# Fitting a nanobody to a Staphylococcus phage protein

The surface to be covered lies near the C-terminus of the target, a phage protein from Staphylococcus, and comprises a helix, part of a strand and neighbouring loops.

Target: MKNETLVIQIQDRRYFEETDELGRNYIGYSPDLSDEQIYEAARGFWSLNPSRVFQIDRIFVVYNDRIVLEANLTGLQRIHNGRYYFTGDIINNSEYVGKNIRLNKSQNRVNYIDTLELEDRIY

Starting nanobody: EVQLVESGGGLVQTGDSLRLSCAASGSIADALSMAWFRQAPGKQRELVARVFSDGITRYADFAKVRFTISRDTAKQTVYLQMSSLRPEDTAVYYCAVRTRRGSYWGQGTQVTVSS

The two are predicted to dock like this:
């Protein structure tokens, strides 16, 4: 039984001159993105704890306290310097997308939240 | 097994401050959240405040200006600082701790605010 959900906080869409290993010259969110575009923006690169991630099968992507994507975690790939990107299957018709979640905004973009605790955070 | 004991209740006057304490026996290191609820006579039990495992808080509308929840993890204690108390704050106040092992409740402490 998987006890935690991986919650990834993303910021405003930004563009860069060079592309990264995933072929992206961007990070972050904008309101007109498709689910696949949100997924690609959110899947890396993060300082993740691999032993903890192996105990997780659900991902929420959050922008400004709102859940904008839910996905099933299917894989994790290491990049140089201890950062990772994940693979996942996007959940269509998520009961959570569109709801808000209480998170600590001053600290980490990556949060491991107990799935039972998570229900008390959603509003 | 966790047992919770509230203290700090009593009779006070309108405008007074009061600090409630809730001490746990048994480990609550795995607590998902800690909360204060209250129940006035003839009313349903209602949330006053909650603090989550990462320290963020949630307050009922009536509490968010006048009350502060906090915790001391070393002492395994959660507090409710109540300020500017009013007669409508009169209730039994209950401490609650939620874990994966279950939810635990104290027996309550009476707070009575006289005019």
């Amino acid at each position: 039984m998987k006890n935690e959900t991986l919650v990834i906080q993303i910021q405003d869409r930004r563009y860069f001159e060079e592309t990264d290993e995933l072929g992206r010259n961007y990070i972050g969110y904008s309101p007109d993105l498709s689910d696949e575009q949100i997924y690609e923006a959110a899947r890396g690169f993060w300082s993740l704890n691999p032993s903890r991630v192996f105990q997780i099968d659900r991902i929420f992507v959050v922008y400004n306290d709102r859940i904008v994507l839910e996905a099933n975690l299917t894989g994790l790939q290491r990049i140089h310097n201890g950062r990772y990107y994940f693979t996942g299957d996007i959940i269509n018709n998520s009961e959570y997308v569109g709801k808000n979640i209480r998170l600590n905004k001053s600290q980490n973009r990556v949060n491991y939240i107990d799935t039972l605790e998570l229900e008390d955070r959603i509003y | 097994e966790v047992q919770l004991v509230e203290s700090g209740g009593g009779l006070v006057q309108t405008g007074d401050s009061l600090r409630l304490s809730c001490a746990a026996s048994g480990s609550i290191a795995d607590a998902l959240s800690m909360a204060w609820f209250r129940q006035a006579p003839g009313k349903q039990r209602e949330l006053v405040a909650r603090v989550f495992s990462d320290g963020i808080t949630r307050y009922a509308d009536f509490a968010k200006v006048r009350f502060t929840i906090s915790r001391d993890t070393a002492k395994q204690t959660v507090y409710l600082q109540m300020s500017s108390l009013r007669p409508e704050d009169t209730a039994v106040y209950y401490c609650a701790v939620r874990t994966r092992r279950g939810s635990y409740w104290g027996q309550g402490t009476q707070v009575t605010v006289s005019s």

All structures and binding outcomes here are computed predictions, not measurements. Numbering runs sequentially along each chain, without an antibody scheme. Each round swaps binder residues in the best design so far, and only improvements carry forward. The starting nanobody cannot be placed reliably on the target, so its contacts are unknown.

## Round 1

Three swaps come together: phenylalanine 52 to isoleucine in CDR2, with arginine 98 to leucine and arginine 100 to tyrosine in CDR3. They are predicted to render the binder less potent at binding. Two positive charges disappear, but no dependable contacts explain the result.

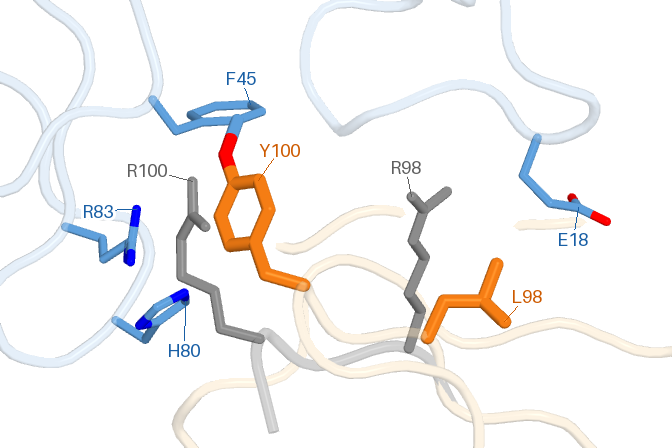
Arginine 100 to tyrosine and arginine 98 to leucine (old side chains gray, new orange), with target Glu18, Phe45, His80 and Arg83 (blue). These views use one predicted model apiece and draw its polar contacts as dashes; some don't hold up in repeat predictions, and the text doesn't count them.

## Round 2

The swap is serine 53 to alanine in CDR2. This variant is predicted to lose affinity. Its placement is uncertain, leaving the missing hydroxyl's role unknown.

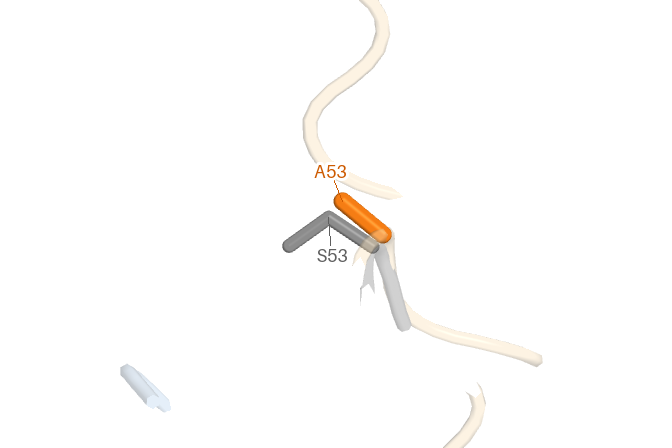
Serine 53 to alanine in close-up.

## Round 3

Leucine 32 to phenylalanine in CDR1 joins phenylalanine 52 to tyrosine and isoleucine 56 to serine in CDR2. The binder is expected to bind less tightly, and neither new ring has an identifiable partner.

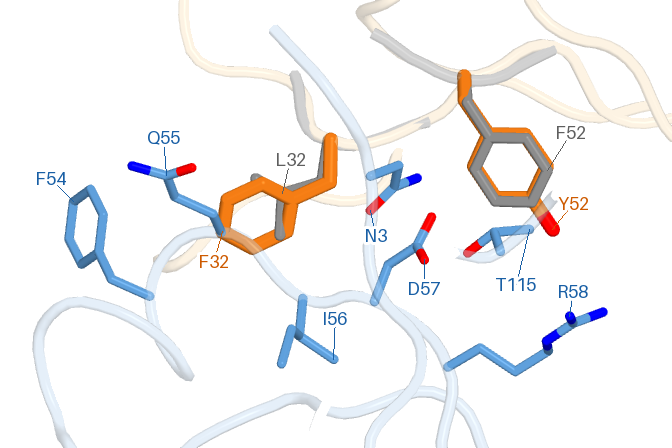
Phenylalanine 52 to tyrosine and leucine 32 to phenylalanine, with target residues including Phe54, Gln55 and Asp57.

## Round 4

Leucine 32 to isoleucine, isoleucine 56 to tyrosine and arginine 100 to tryptophan span all three CDRs. They render predicted binding weaker. Despite the added aromatic surface, the binder's position stays unresolved.

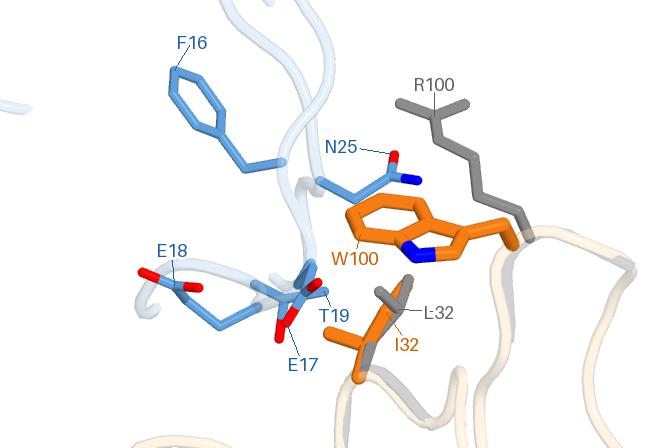
Arginine 100 to tryptophan and leucine 32 to isoleucine, with target residues including Phe16, Glu17 and Glu18.

## Round 5

Serine 33 to asparagine in CDR1 accompanies arginine 98 to lysine in CDR3. The variant loses computed affinity, and its complex is too uncertain to show why.

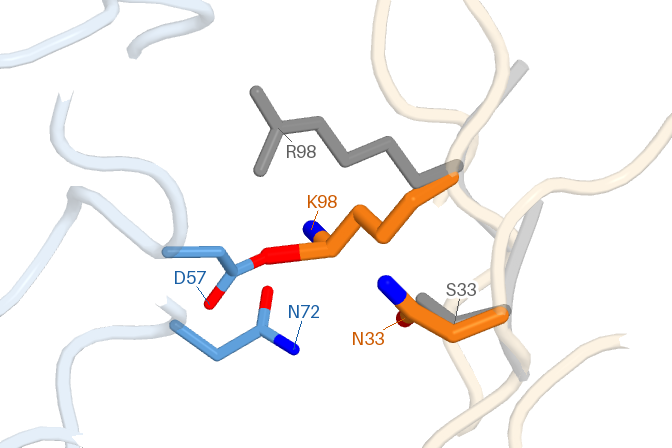
Arginine 98 to lysine and serine 33 to asparagine, with target Asp57 and Asn72.

## Round 6

With phenylalanine 52 to tyrosine and isoleucine 56 to glycine, the binder is expected to bind less tightly. Glycine may loosen CDR2, though no trustworthy structure confirms this.

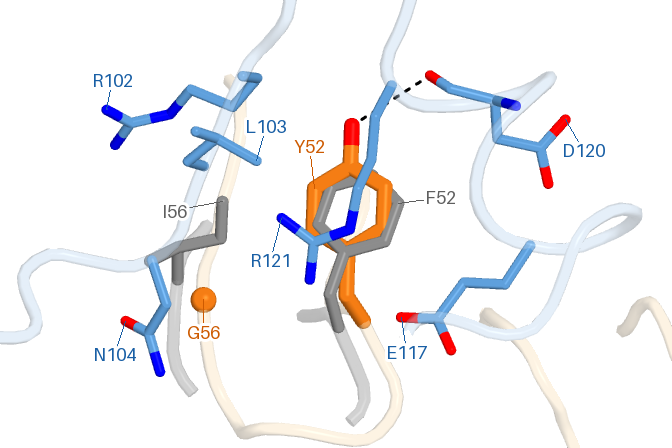
Phenylalanine 52 to tyrosine and isoleucine 56 to glycine, with target residues including Arg102, Asp120 and Arg121.

## Round 7

Phenylalanine 52 to glutamate and isoleucine 56 to asparagine make CDR2 more polar. They render the modelled binder less potent at binding, without a reliable interface to interpret.

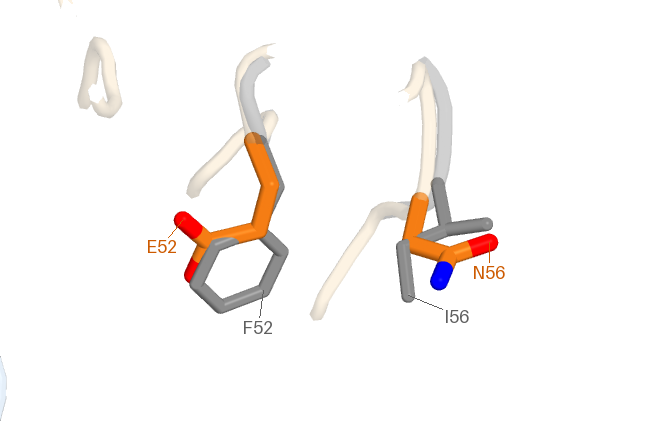
Phenylalanine 52 to glutamate and isoleucine 56 to asparagine in close-up.

## Round 8

Leucine 32 to asparagine is paired with phenylalanine 52 to leucine. This variant is predicted to lose affinity. Both swaps trim hydrophobic surface, but what either position touches remains unclear.

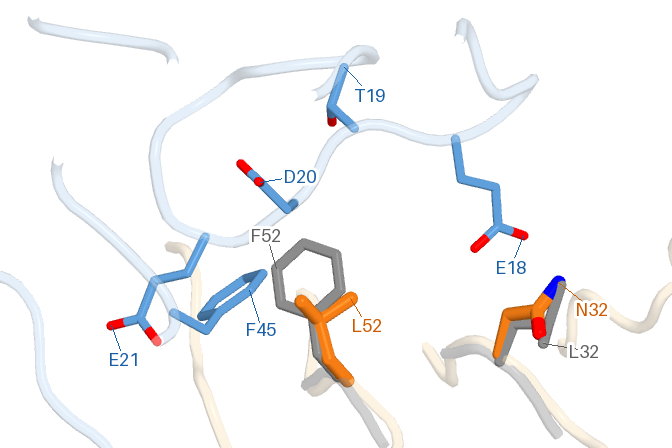
Phenylalanine 52 to leucine and leucine 32 to asparagine, with target residues including Glu18, Asp20 and Phe45.

## Round 9

Serine 33 to asparagine, phenylalanine 52 to tyrosine and arginine 98 to lysine come together. With these swaps, the binder is expected to bind more tightly, and it replaces the starting nanobody as the best design so far.

A defined interface now centres on the target's helix. Binder Asn33 hydrogen-bonds to target Asp120. Binder Tyr52 lies against target Glu117, Asp120 and Arg121 and hydrogen-bonds to the Asp120 backbone. Binder Lys98 forms a salt bridge with that aspartate, touches target Leu116 and hydrogen-bonds to its backbone.

Only the tyrosine separates this variant from round 5, so its hydroxyl probably completes the network. It appears to need suitable company, since rounds 3 and 6 also contain it.

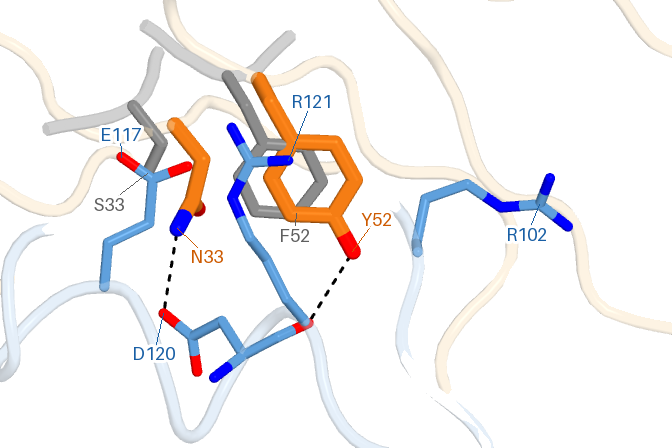
Phenylalanine 52 to tyrosine and serine 33 to asparagine, with target Arg102, Glu117, Asp120 and Arg121.

## Round 10

The swaps are asparagine 33 to methionine and, in CDR2, serine 53 to threonine and arginine 58 to glutamate. The old residues respectively bond to target Asp120, graze Glu117 and Arg121, and rest against Tyr123. The swaps render predicted binding far weaker, and reliable placement is lost. Removing the hydrogen bond or reversing the charge could be responsible, but no swap is isolated.

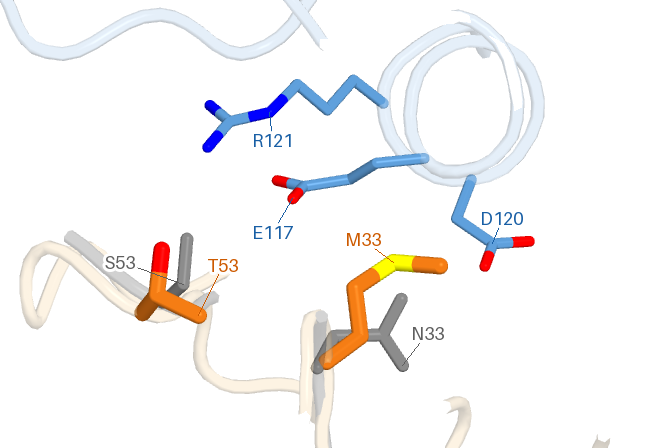
Asparagine 33 to methionine and serine 53 to threonine, with target Glu117, Asp120 and Arg121.

## Round 11

Arginine 100 to serine replaces a side chain that forms a salt bridge with target Asp114, on the strand, and touches Leu116. The variant is predicted to lose a great deal of affinity, and its position becomes uncertain. Short, neutral serine presumably cannot supply either interaction.

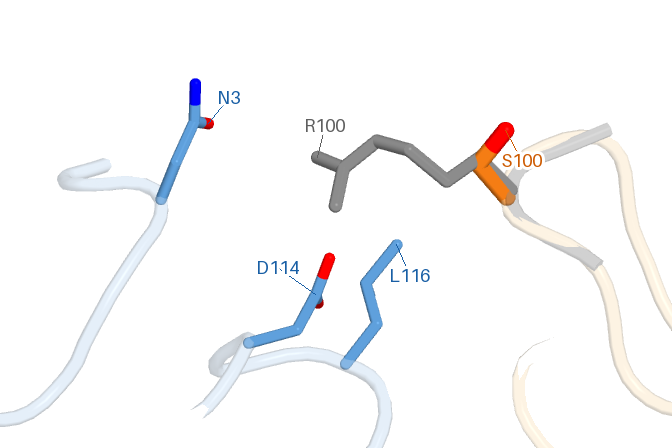
Arginine 100 to serine, with target Asn3, Asp114 and Leu116.

## Round 12

Leucine 32 to glycine accompanies lysine 98 to leucine. The old leucine contacts target Leu116 and Glu117, while the lysine engages Leu116 and Asp120. The binder is expected to bind much less tightly and has no dependable placement. Glycine offers no side chain for packing, and leucine cannot make lysine's polar bonds, so either loss may matter.

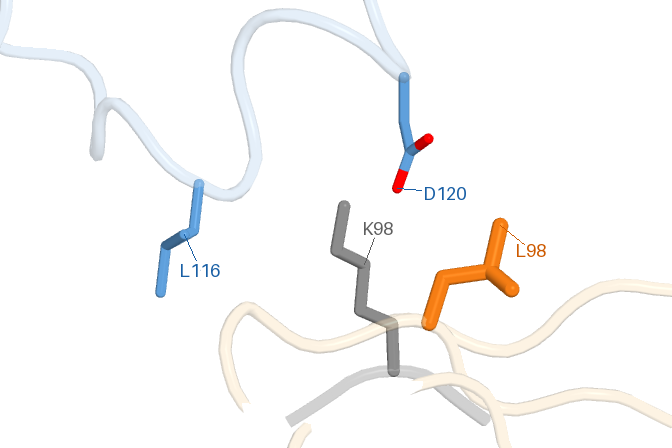
Lysine 98 to leucine, with target Leu116 and Asp120.

## Round 13

Arginine 58 to tyrosine changes the residue resting against target Tyr123. It is predicted to render the binder more potent at binding, and carries forward. The ring lies against target Arg102, while binder Arg100 adds packing against target Asp114. A neutral ring probably suits this positively charged loop residue better than another arginine does.

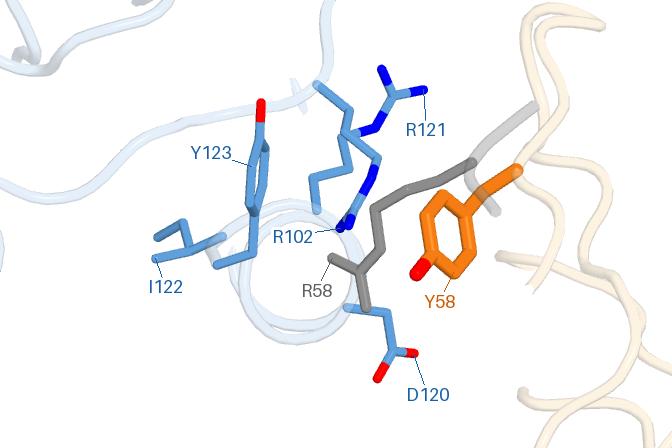
Arginine 58 to tyrosine, with target residues including Arg102, Arg121 and Tyr123.

## Round 14

Aspartate 54 to leucine replaces a CDR2 residue that forms a salt bridge with target Arg121 but sits near the like-charged Glu117. The variant loses computed affinity sharply and can no longer be placed reliably. The salt bridge apparently outweighs any repulsion.

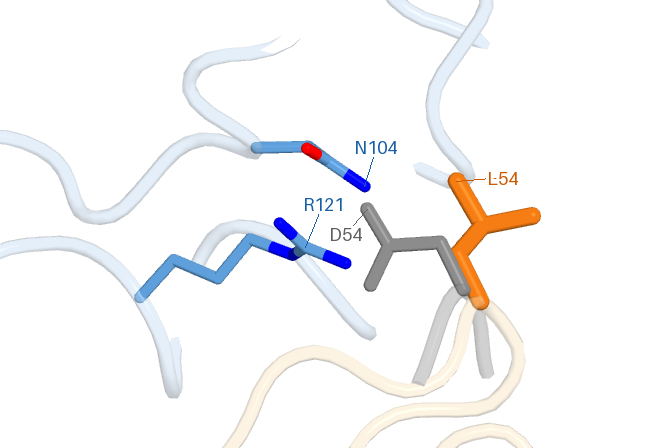
Aspartate 54 to leucine, with target Asn104 and Arg121.

## Round 15

Isoleucine 56 to leucine joins serine 103 to arginine, the latter in CDR3. The isoleucine covers target Arg102, Leu103 and Asn104, whereas the serine has no consistent partner. With both swaps, the binder is expected to bind more tightly and becomes the best design so far.

The leucine covers the same loop, and the new arginine forms salt bridges with target Glu119 and Asp120. Binder Arg100 loses its packing against target Asp114. The added charge pairs are the likelier benefit, although neither swap is tested alone.

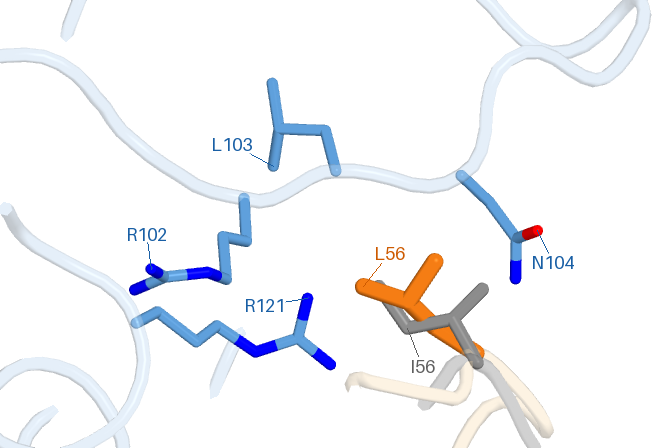
Isoleucine 56 to leucine, with target Arg102, Leu103, Asn104 and Arg121.

## Round 16

Asparagine 33 to isoleucine replaces a hydrogen-bond partner of target Asp120. The swap renders predicted binding far weaker. Isoleucine touches target Glu117 and Asp120, but its side chain cannot hydrogen-bond, which probably makes covering these acids costly.

Elsewhere, binder Arg50 trades packing against target Asp120 for a bond to its backbone. Binder Arg50 and Asp54 approach like charges on target Arg102 and Glu117, and binder Arg103 loses its bridge to target Glu119.

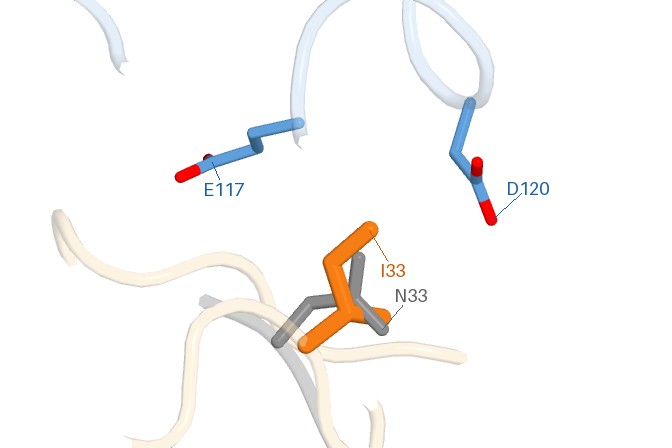
Asparagine 33 to isoleucine, with target Glu117 and Asp120.

## Round 17

Tyrosine 52 to phenylalanine accompanies tyrosine 58 to tryptophan. Besides packing, these tyrosines hydrogen-bond to the target's Asp120 backbone and Arg102, respectively. The variant is predicted to lose a great deal of affinity.

Both rings keep their packing partners, but both hydrogen bonds vanish. Binder Asp54 again nears target Glu117, and binder Arg103 loses its bridge to target Glu119. The missing hydroxyls are a plausible cause, though their shares cannot be separated.

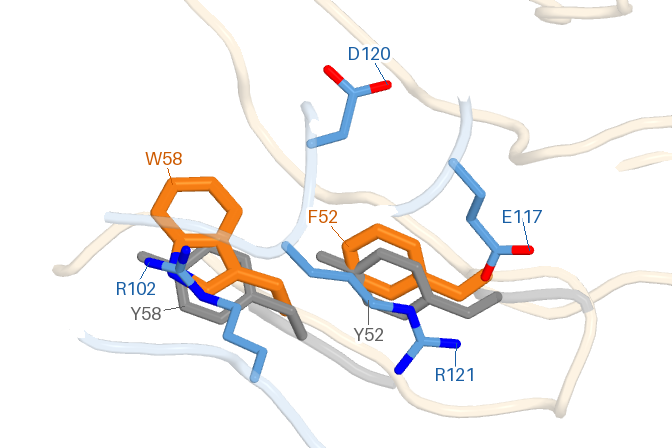
Tyrosine 52 to phenylalanine and tyrosine 58 to tryptophan, with target Arg102, Glu117, Asp120 and Arg121.

## What the target asks of a binder

The overall best design comes from round 15 and carries Asn33, Tyr52, Leu56, Tyr58, Lys98 and Arg103. It is predicted to bind far better than the starting nanobody, with moderate confidence in its interface.

Final nanobody: EVQLVESGGGLVQTGDSLRLSCAASGSIADALNMAWFRQAPGKQRELVARVYSDGLTYYADFAKVRFTISRDTAKQTVYLQMSSLRPEDTAVYYCAVKTRRGRYWGQGTQVTVSS

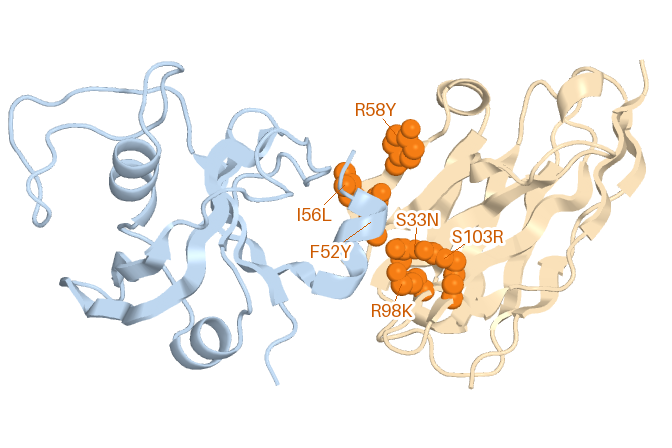
The final complex, with the target pale blue, the binder pale orange and side chains that differ from the start as orange spheres.

The predictions favor hydrogen-bond donors around target Asp120, particularly binder Asn33 and Tyr52. They also favor long, positive side chains at binder positions 50, 98, 100 and 103, facing target Asp114, Glu119 and Asp120, and an acid at position 54 opposite target Arg121.

Packing completes the modelled interface. Binder Leu32 meets target Asp114 and Leu116, binder Leu56 covers the target loop from Arg102 to Asn104, and binder Tyr58 both touches and hydrogen-bonds to target Arg102.

The predictions argue against hydrophobic replacements at binder positions 33 and 54, a short neutral residue at 100, and removing both tyrosine hydroxyls together. On this surface, they favor packing that keeps charges and hydrogen bonds paired.